# Variants of a minibinder against a bacterial DUF4180 protein

The target was a bacterial DUF4180 domain-containing protein.

Target sequence: MQVQVIGDHRVLVLPRTGPSLGASEANDLVGDAWGYDASVVAVPVERLDPAFFQLSSGVAGEITQKLVNYRLHLAVVGDVSEHVAASDALRAFVVESNRGRHVWFVADDDELTERLAG

Starting binder sequence: STEKFKKFIPVLKEAVSKMKKEKSAKGAIAIMNEQEVALQKVLEEFRKEVEEQGGHSDEYLDELLPYKKEKNELKAELLRLYKKVKAAN

Folding the sequences together gives this model.
Amino acid sequence: MQVQVIGDHRVLVLPRTGPSLGASEANDLVGDAWGYDASVVAVPVERLDPAFFQLSSGVAGEITQKLVNYRLHLAVVGDVSEHVAASDALRAFVVESNRGRHVWFVADDDELTERLAG
Amino acid sequence: STEKFKKFIPVLKEAVSKMKKEKSAKGAIAIMNEQEVALQKVLEEFRKEVEEQGGHSDEYLDELLPYKKEKNELKAELLRLYKKVKAAN
């Protein structure tokens, strides 16, 4: 894991390889972010439990709510176009999330930088 | 235990106090660098404390939350002061 400074944010960037991240890992994401003094957790799409993209599983809601409750932002980094094409509910969630301030779906590191710098 | 995490507070309070008195861009950069070094030591101690207790329960995170909020407020104030000094130079 590494920390990048983008604008006023310290971003904890998770590696693309590692254990699958689902609801049971949410507290560890919070603790890792706080342990590196980060305000944003950037998670590559390939690190997420596939259930994250099936909204009825509750995984996305639980992870997002946990991070928000503990003063953190979530950035999902990577291509979600196939997931969005397969689910109207996920498409709506992605659109609404990106209009807000808590969870962002960005295609790559450049888009994340544009959103956080300002 | 919340003792390691609380150490952020005096580090940031000192940096804020120094920045309020600082007038030069070079001095402001030095204050930011000094506080970052001190914060990295606090972060290492905090991570070790968490590892020793086996992770992060909801109760543990909730106990830390007031200190996390105070830390965030101090960092925001420090950044505001830093930007003010830099803009004046």

All structures and binding effects described here were computed, and none was measured.

## Variant 1

The replacement p.Asp62Pro, in binder helix 3, was predicted to bind far worse than the starting design, which remained the reference. Asp62 had hydrogen-bonded to target Tyr70, and the variant could not be placed reliably. Proline lacks both the carboxylate and a backbone amide hydrogen, so it probably cost that bond and disturbed the helix.

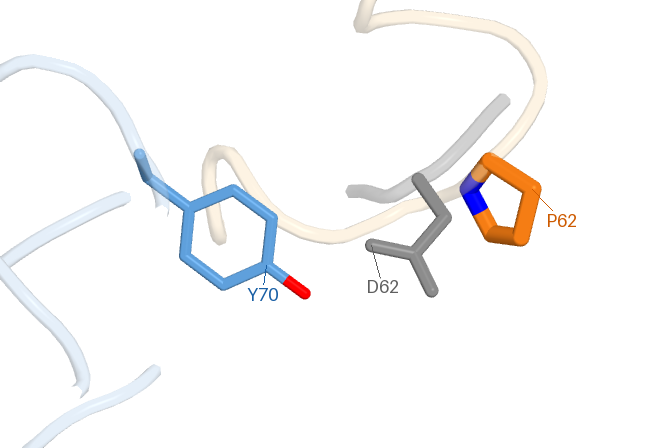
Close-up of p.Asp62Pro and target Tyr70, overlaid on the reference pose, with the old side chain gray, the new one orange and target residues blue. Throughout, dashed lines are the polar contacts of just the one model drawn; a bond that most other predictions lack is treated as absent in the text.

## Variant 2

With p.Leu64Arg, also in helix 3, predicted binding was far worse. Leu64 had rested against target Trp34, whereas the variant found no dependable binding mode. A charged guanidinium was presumably a poor substitute for leucine in the hydrophobic cluster around that indole.

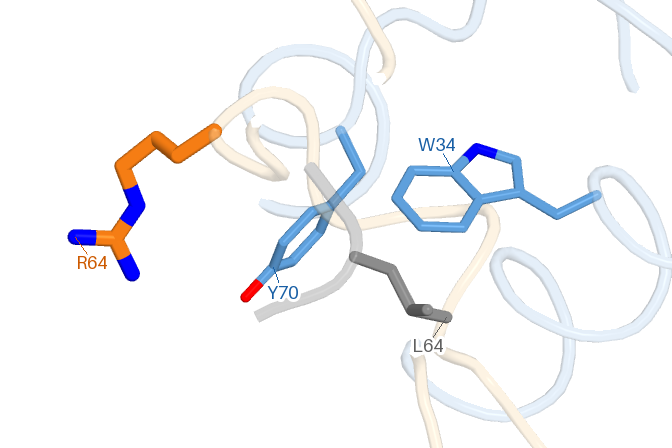
The p.Leu64Arg variant on the reference pose, beside target Trp34 and Tyr70.

## Variant 3

In helix 2, p.Arg47Trp was predicted to bind worse. Arg47 had lain across target Gly35 and Tyr36, donating a hydrogen bond to the Gly35 backbone. The variant's placement was uncertain, but a rigid indole may have been unable to match arginine's flexible reach.

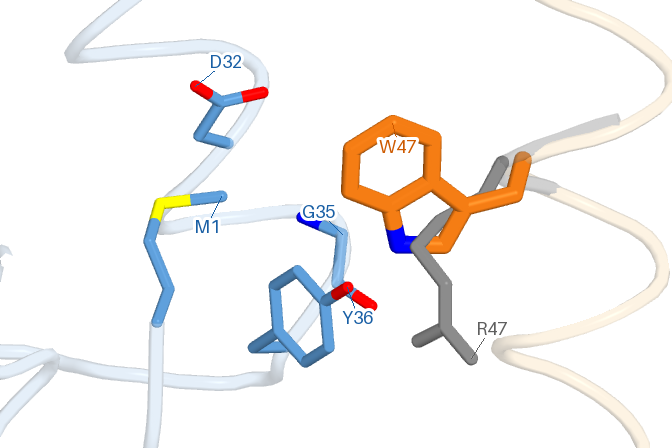
The p.Arg47Trp variant on the reference pose, near target Asp32, Gly35 and Tyr36.

## Variant 4

Combining p.Leu64Pro, p.Lys68Glu and p.Lys71Arg in helix 3 gave far worse predicted binding. Leu64 and Lys68 had flanked target Trp34, and Lys71 had formed a salt bridge with target Asp37. No trustworthy complex emerged. A proline within the helix was a plausible cause, although its effect could not be separated from the other replacements.

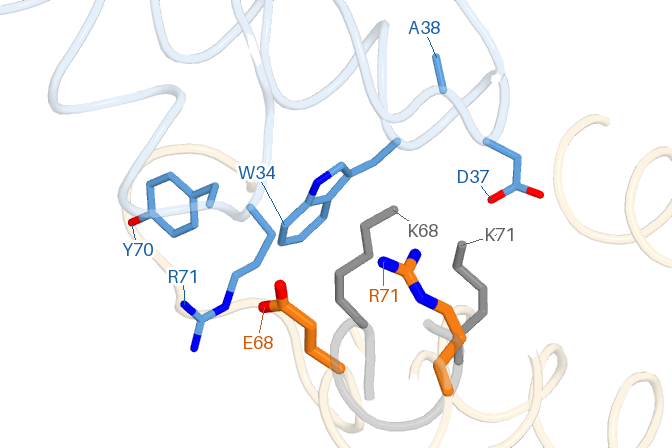
The p.Lys71Arg and p.Lys68Glu replacements on the reference pose, with target Trp34, Asp37 and Arg71.

## Variant 5

Farther along helix 3, p.Leu79Lys was predicted to bind about as well as the reference and was not kept. Leucine and lysine alike only grazed target Asp8, so the added positive charge gained no salt bridge.

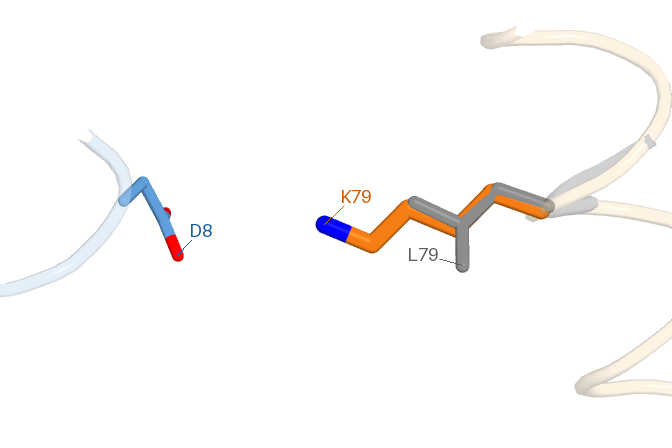
The p.Leu79Lys replacement near target Asp8, with the old binder superposed on the new pose.

## Variant 6

The p.His56Ala variant, altered in the loop between helices 2 and 3, was predicted to bind far better and became the reference. His56 had contacted target Asn27 and Gly31, hydrogen-bonding to Asp28 and, through its backbone, to Asn27. Ala56 stayed against Asn27 and used its backbone to bond with both Asn27 and Asp28.

Elsewhere, binder Phe8 reached target Gly35, Phe46 moved from target Trp34 to Gly31, and Leu43 left target Asp37. Binder Arg47 traded its Gly35 hydrogen bond for a salt bridge with target Asp32. Removing the imidazole may have let the loop and neighbouring helices settle more comfortably.

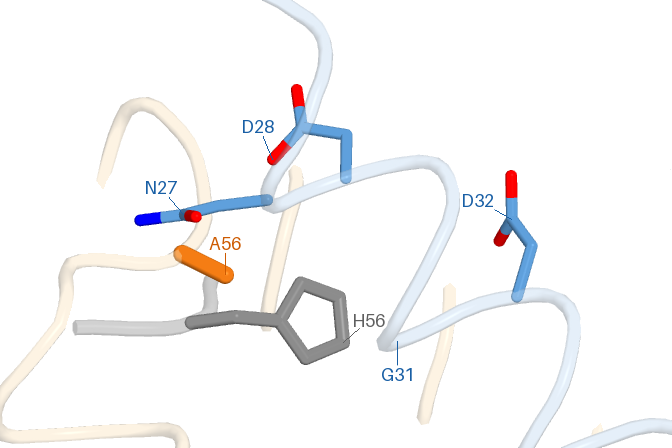
The p.His56Ala replacement with target Asn27, Asp28, Gly31 and Asp32.

## Variant 7

Together, p.Phe5Ile in helix 1, p.Arg47Phe in helix 2 and p.Asp62Met in helix 3 were predicted to bind far worse than the Ala56 reference. Ile5 still met target Trp34. Phe47 lay against target Asp32 and Tyr36 without arginine's salt bridge, while Met62 only brushed target Tyr70, losing the hydrogen bond. Binder Leu61 and Leu65 also left Trp34, although Phe8 reached it. Both polar and hydrophobic losses probably contributed.

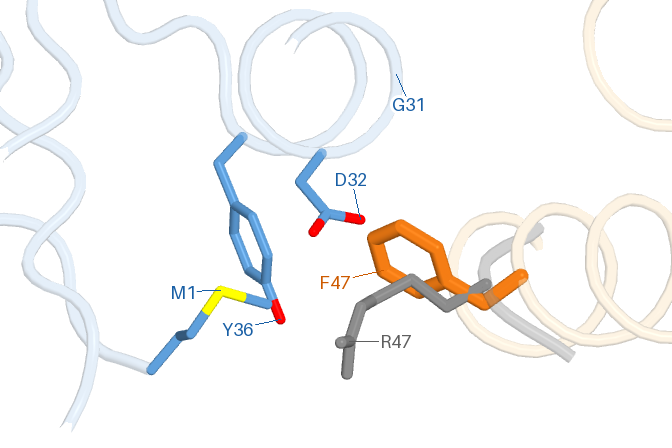
The p.Arg47Phe replacement with target Gly31, Asp32 and Tyr36.

## Variant 8

On its own, p.Phe5Ser made predicted binding worse. The phenyl ring had leaned on target Trp34, whereas serine made no lasting contact. Binder Phe46 returned to Trp34 amid other small adjustments, but apparently could not make up for the hydrophobic cover lost from helix 1.

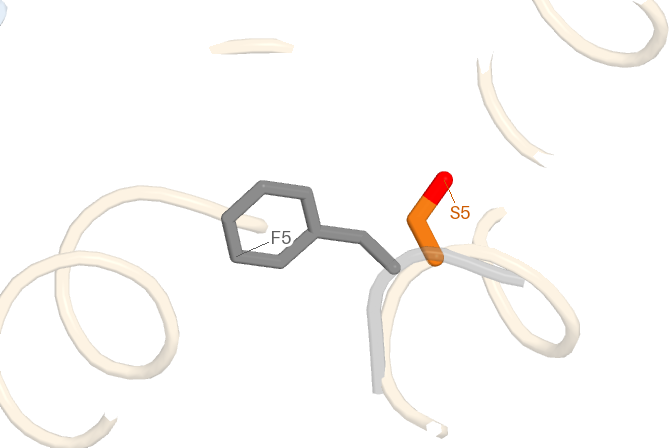
The p.Phe5Ser replacement, with the old binder superposed on the new pose.

## Variant 9

A variant carrying p.Phe5Leu, p.Ala56Asn and p.Leu64Trp was predicted to bind far worse. Phe5 and Leu64 had bordered target Trp34, and the Ala56 backbone had bonded to target Asn27 and Asp28. Larger residues in the loop and helix 3 may have caused crowding, but without a reliable structure the cause stayed open.

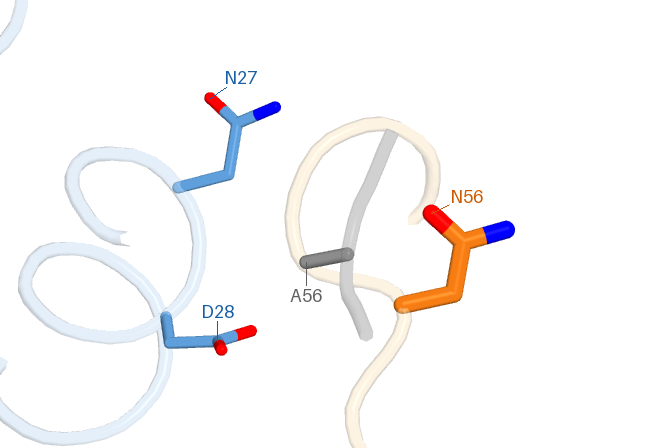
The p.Ala56Asn replacement with target Asn27 and Asp28.

## Variant 10

Far worse binding was also predicted for p.Arg47Lys combined with p.Asp58Met and p.Leu61Phe, both early in helix 3. Lys47 touched target Gly35 and Tyr36 but lacked the Asp32 salt bridge. Met58 exchanged a hydrogen bond to target Asn27 and a salt bridge to Lys66 for nonpolar contact with Asn27, Val30 and Tyr70. Phe61 retained target Trp34 and Tyr70 but met Gly31 instead of Asn27 and Val30. The binder shifted, perhaps to accommodate the added bulk.

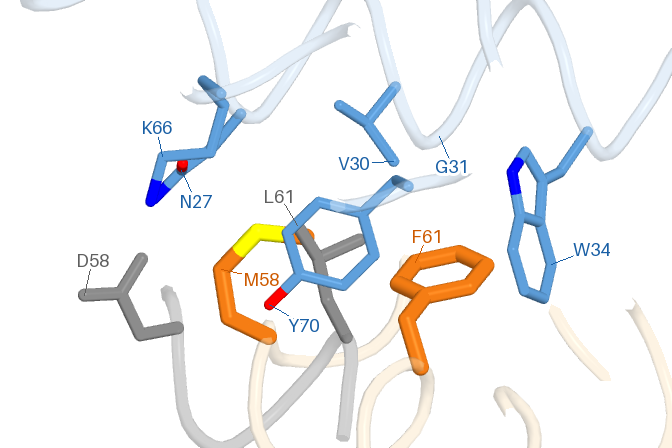
The p.Leu61Phe and p.Asp58Met replacements among target Asn27, Val30, Trp34, Lys66 and Tyr70.

## Variant 11

The single replacement p.Leu61Arg was predicted to bind far worse. Leu61 had nestled among target Asn27, Val30, Trp34 and Tyr70, and the arginine variant had no well-defined position on the target. This largely hydrophobic site probably could not accept a long, charged side chain.

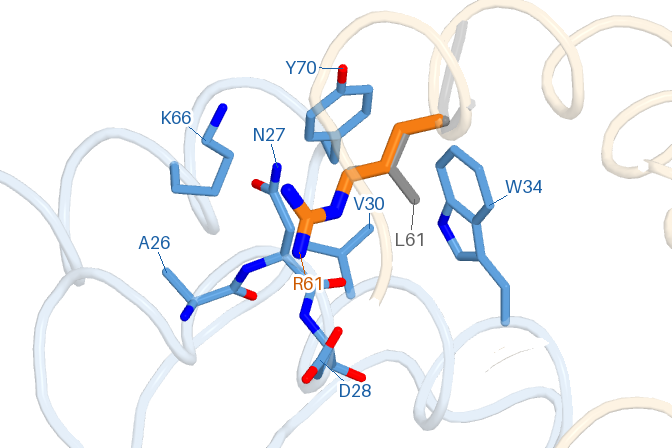
The p.Leu61Arg variant on the reference pose, among target Asn27, Val30, Trp34 and Tyr70.

## Variant 12

Adding the loop replacement p.Ser57Glu along with p.Asp58Val and p.Leu61Met made modelled binding far worse. Glu57 lost serine's faint contact with target Asn27, and Val58 could not reproduce aspartate's bonds to target Asn27 and Lys66. Met61 held target Trp34 and Tyr70 but not Asn27 or Val30, while binder Arg47 lost its salt bridge. The combination seemed to loosen the start of helix 3, with no single replacement clearly responsible.

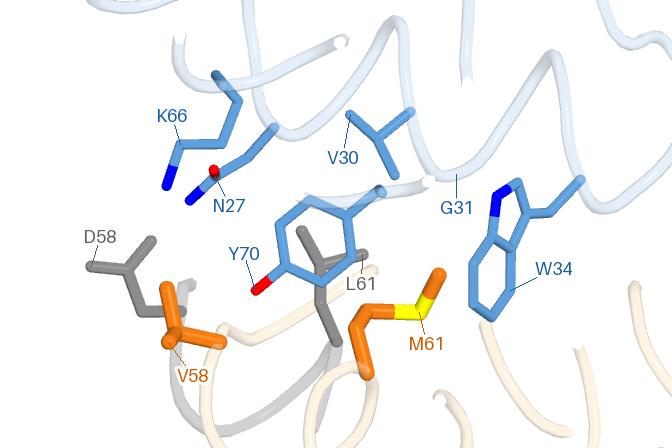
The p.Leu61Met and p.Asp58Val replacements among target Asn27, Val30, Trp34, Lys66 and Tyr70.

## Variant 13

With p.Leu12Phe in helix 1, p.Ser24Lys in the following loop and p.Leu43Gly in helix 2, the binder was predicted to bind better, and all three entered the reference. Phe12 just reached target Asp37, where leucine had made no steady contact, and position 24 stayed out of the interface. Leu43 had sat against target Gly35 and Tyr36; glycine only skimmed Gly35.

Binder Glu36 gained a salt bridge with target Arg10, Phe46 moved from target Gly31 back to Trp34, and Arg47 exchanged target Asp32 for the Gly35 backbone. Ala56 lost its packing against target Asn27. Removing the leucine may have let helix 2 reseat, but no replacement was tested alone.

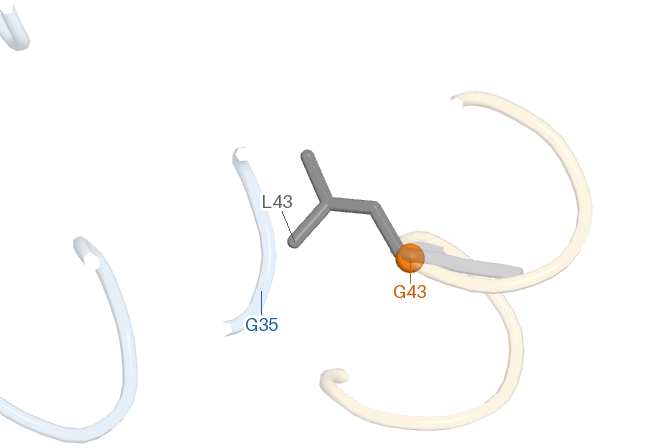
The p.Leu43Gly replacement beside target Gly35, with the old binder superposed on the new pose.

## Variant 14

Predicted binding was essentially unchanged by p.Lys75Ser in helix 3, which was not retained. Lys75 had engaged target Asp37 through a salt bridge and a bond to its backbone, but also sat near the positive target Arg10. Serine made no persistent contact, so lost attraction and relieved repulsion may have cancelled.

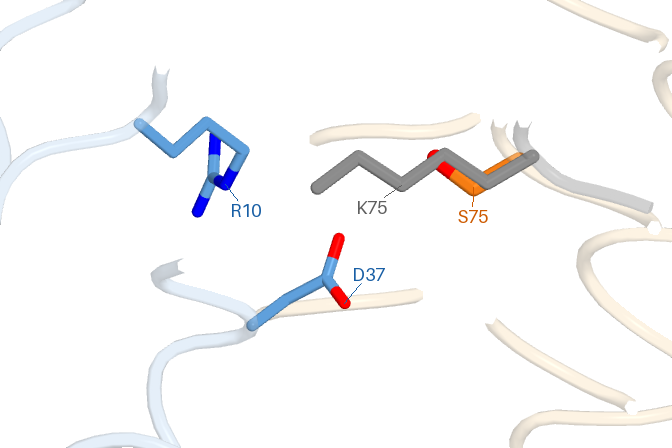
The p.Lys75Ser replacement with target Arg10 and Asp37.

## Variant 15

Tried again on the current reference, p.Leu79Lys was predicted to bind worse. Leucine had scarcely reached target Asp8, while lysine hydrogen-bonded to its backbone, and binder Phe46 gained contact with target Gly31. These contacts did not explain the decline.

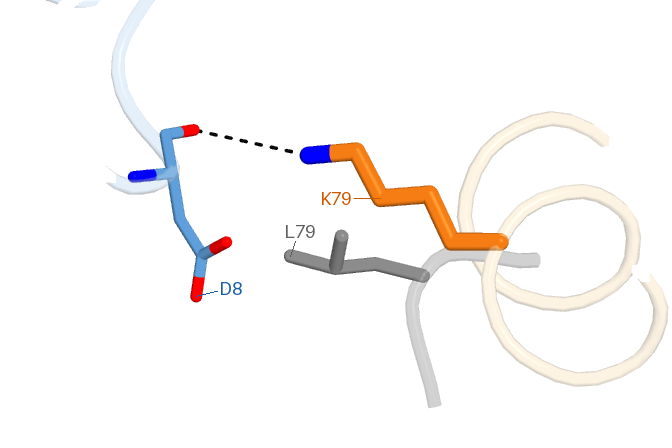
The p.Leu79Lys replacement beside target Asp8.

## Variant 16

The helix 3 combination p.Asp58Gly, p.Leu61Met and p.Lys69Leu was predicted to bind about the same, leaving the reference in place. Gly58 lost the bonds to target Asn27 and Lys66 but kept a backbone hydrogen bond to Tyr70. Met61 left Asn27 while retaining target Val30, Trp34 and Tyr70. Leu69 rested against target Arg71, where lysine had brought like charges together. That relief may have offset the losses, or the losses may have mattered little.

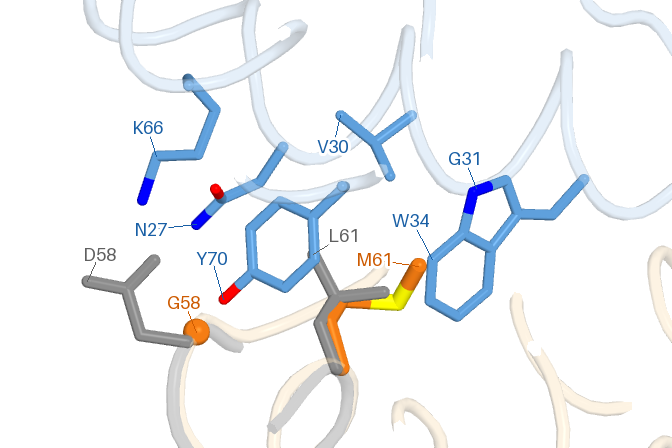
The p.Leu61Met and p.Asp58Gly replacements among target Asn27, Val30, Trp34, Lys66 and Tyr70.

## Variant 17

For p.Arg47Leu, p.Leu65Phe and p.Lys69Ser together, predicted binding was far worse. Arg47 had bonded to the target Gly35 backbone, while in helix 3 Leu65 had contacted target Trp34 and Tyr70 and Lys69 had faced target Arg71. No credible complex was obtained. Losing the hydrogen bond or crowding the aromatic patch could have contributed.

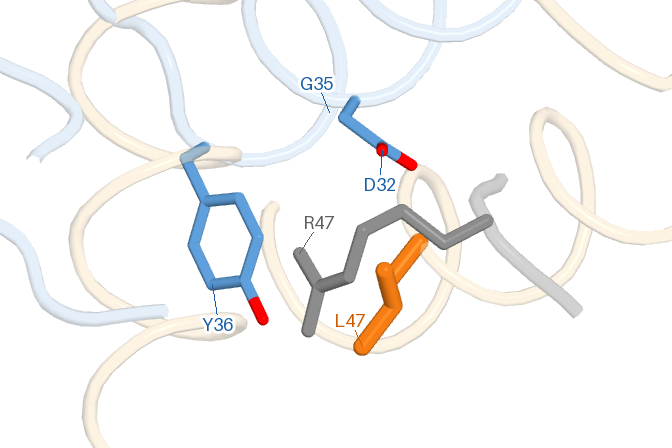
The p.Arg47Leu replacement on the reference pose, near target Asp32, Gly35 and Tyr36.

## The best design and what the target wanted

Variant 13 was the best overall and was predicted to bind far better than the start, with a confidently modelled interface. It carried p.Leu12Phe, p.Ser24Lys, p.Leu43Gly and p.His56Ala.

Final binder sequence: STEKFKKFIPVFKEAVSKMKKEKKAKGAIAIMNEQEVALQKVGEEFRKEVEEQGGASDEYLDELLPYKKEKNELKAELLRLYKKVKAAN

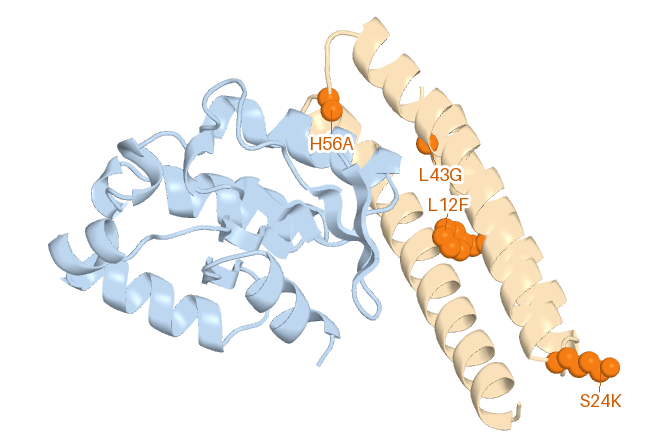
The final complex, with the target pale blue, the binder pale orange and side chains that differ from the start as orange spheres.

The predictions favored a hydrophobic collar around target Trp34, built from binder Phe5, Phe46, Leu61, Leu64, Leu65 and the Lys68 side chain, with Leu61 and Leu65 also covering target Tyr70. They disfavored serine at position 5 and arginine at 61 or 64. Methionine at 61 was tolerated in one combination, whereas aromatics at 61, 64 or 65 appeared only in combinations that fared badly.

Around that core, they favored a small alanine at binder position 56, with its backbone bonded to target Asn27, arginine at 47 against target Gly35 and Tyr36, and aspartate at 62 for target Tyr70. Glycine at 43 was favored as part of its trio. The salt bridges from binder Asp58 and Lys75 appeared more negotiable, and lysine at 79 offered no advantage. Above all, the predictions favored keeping proline out of helix 3 and keeping its leucine face nonpolar and moderate in size.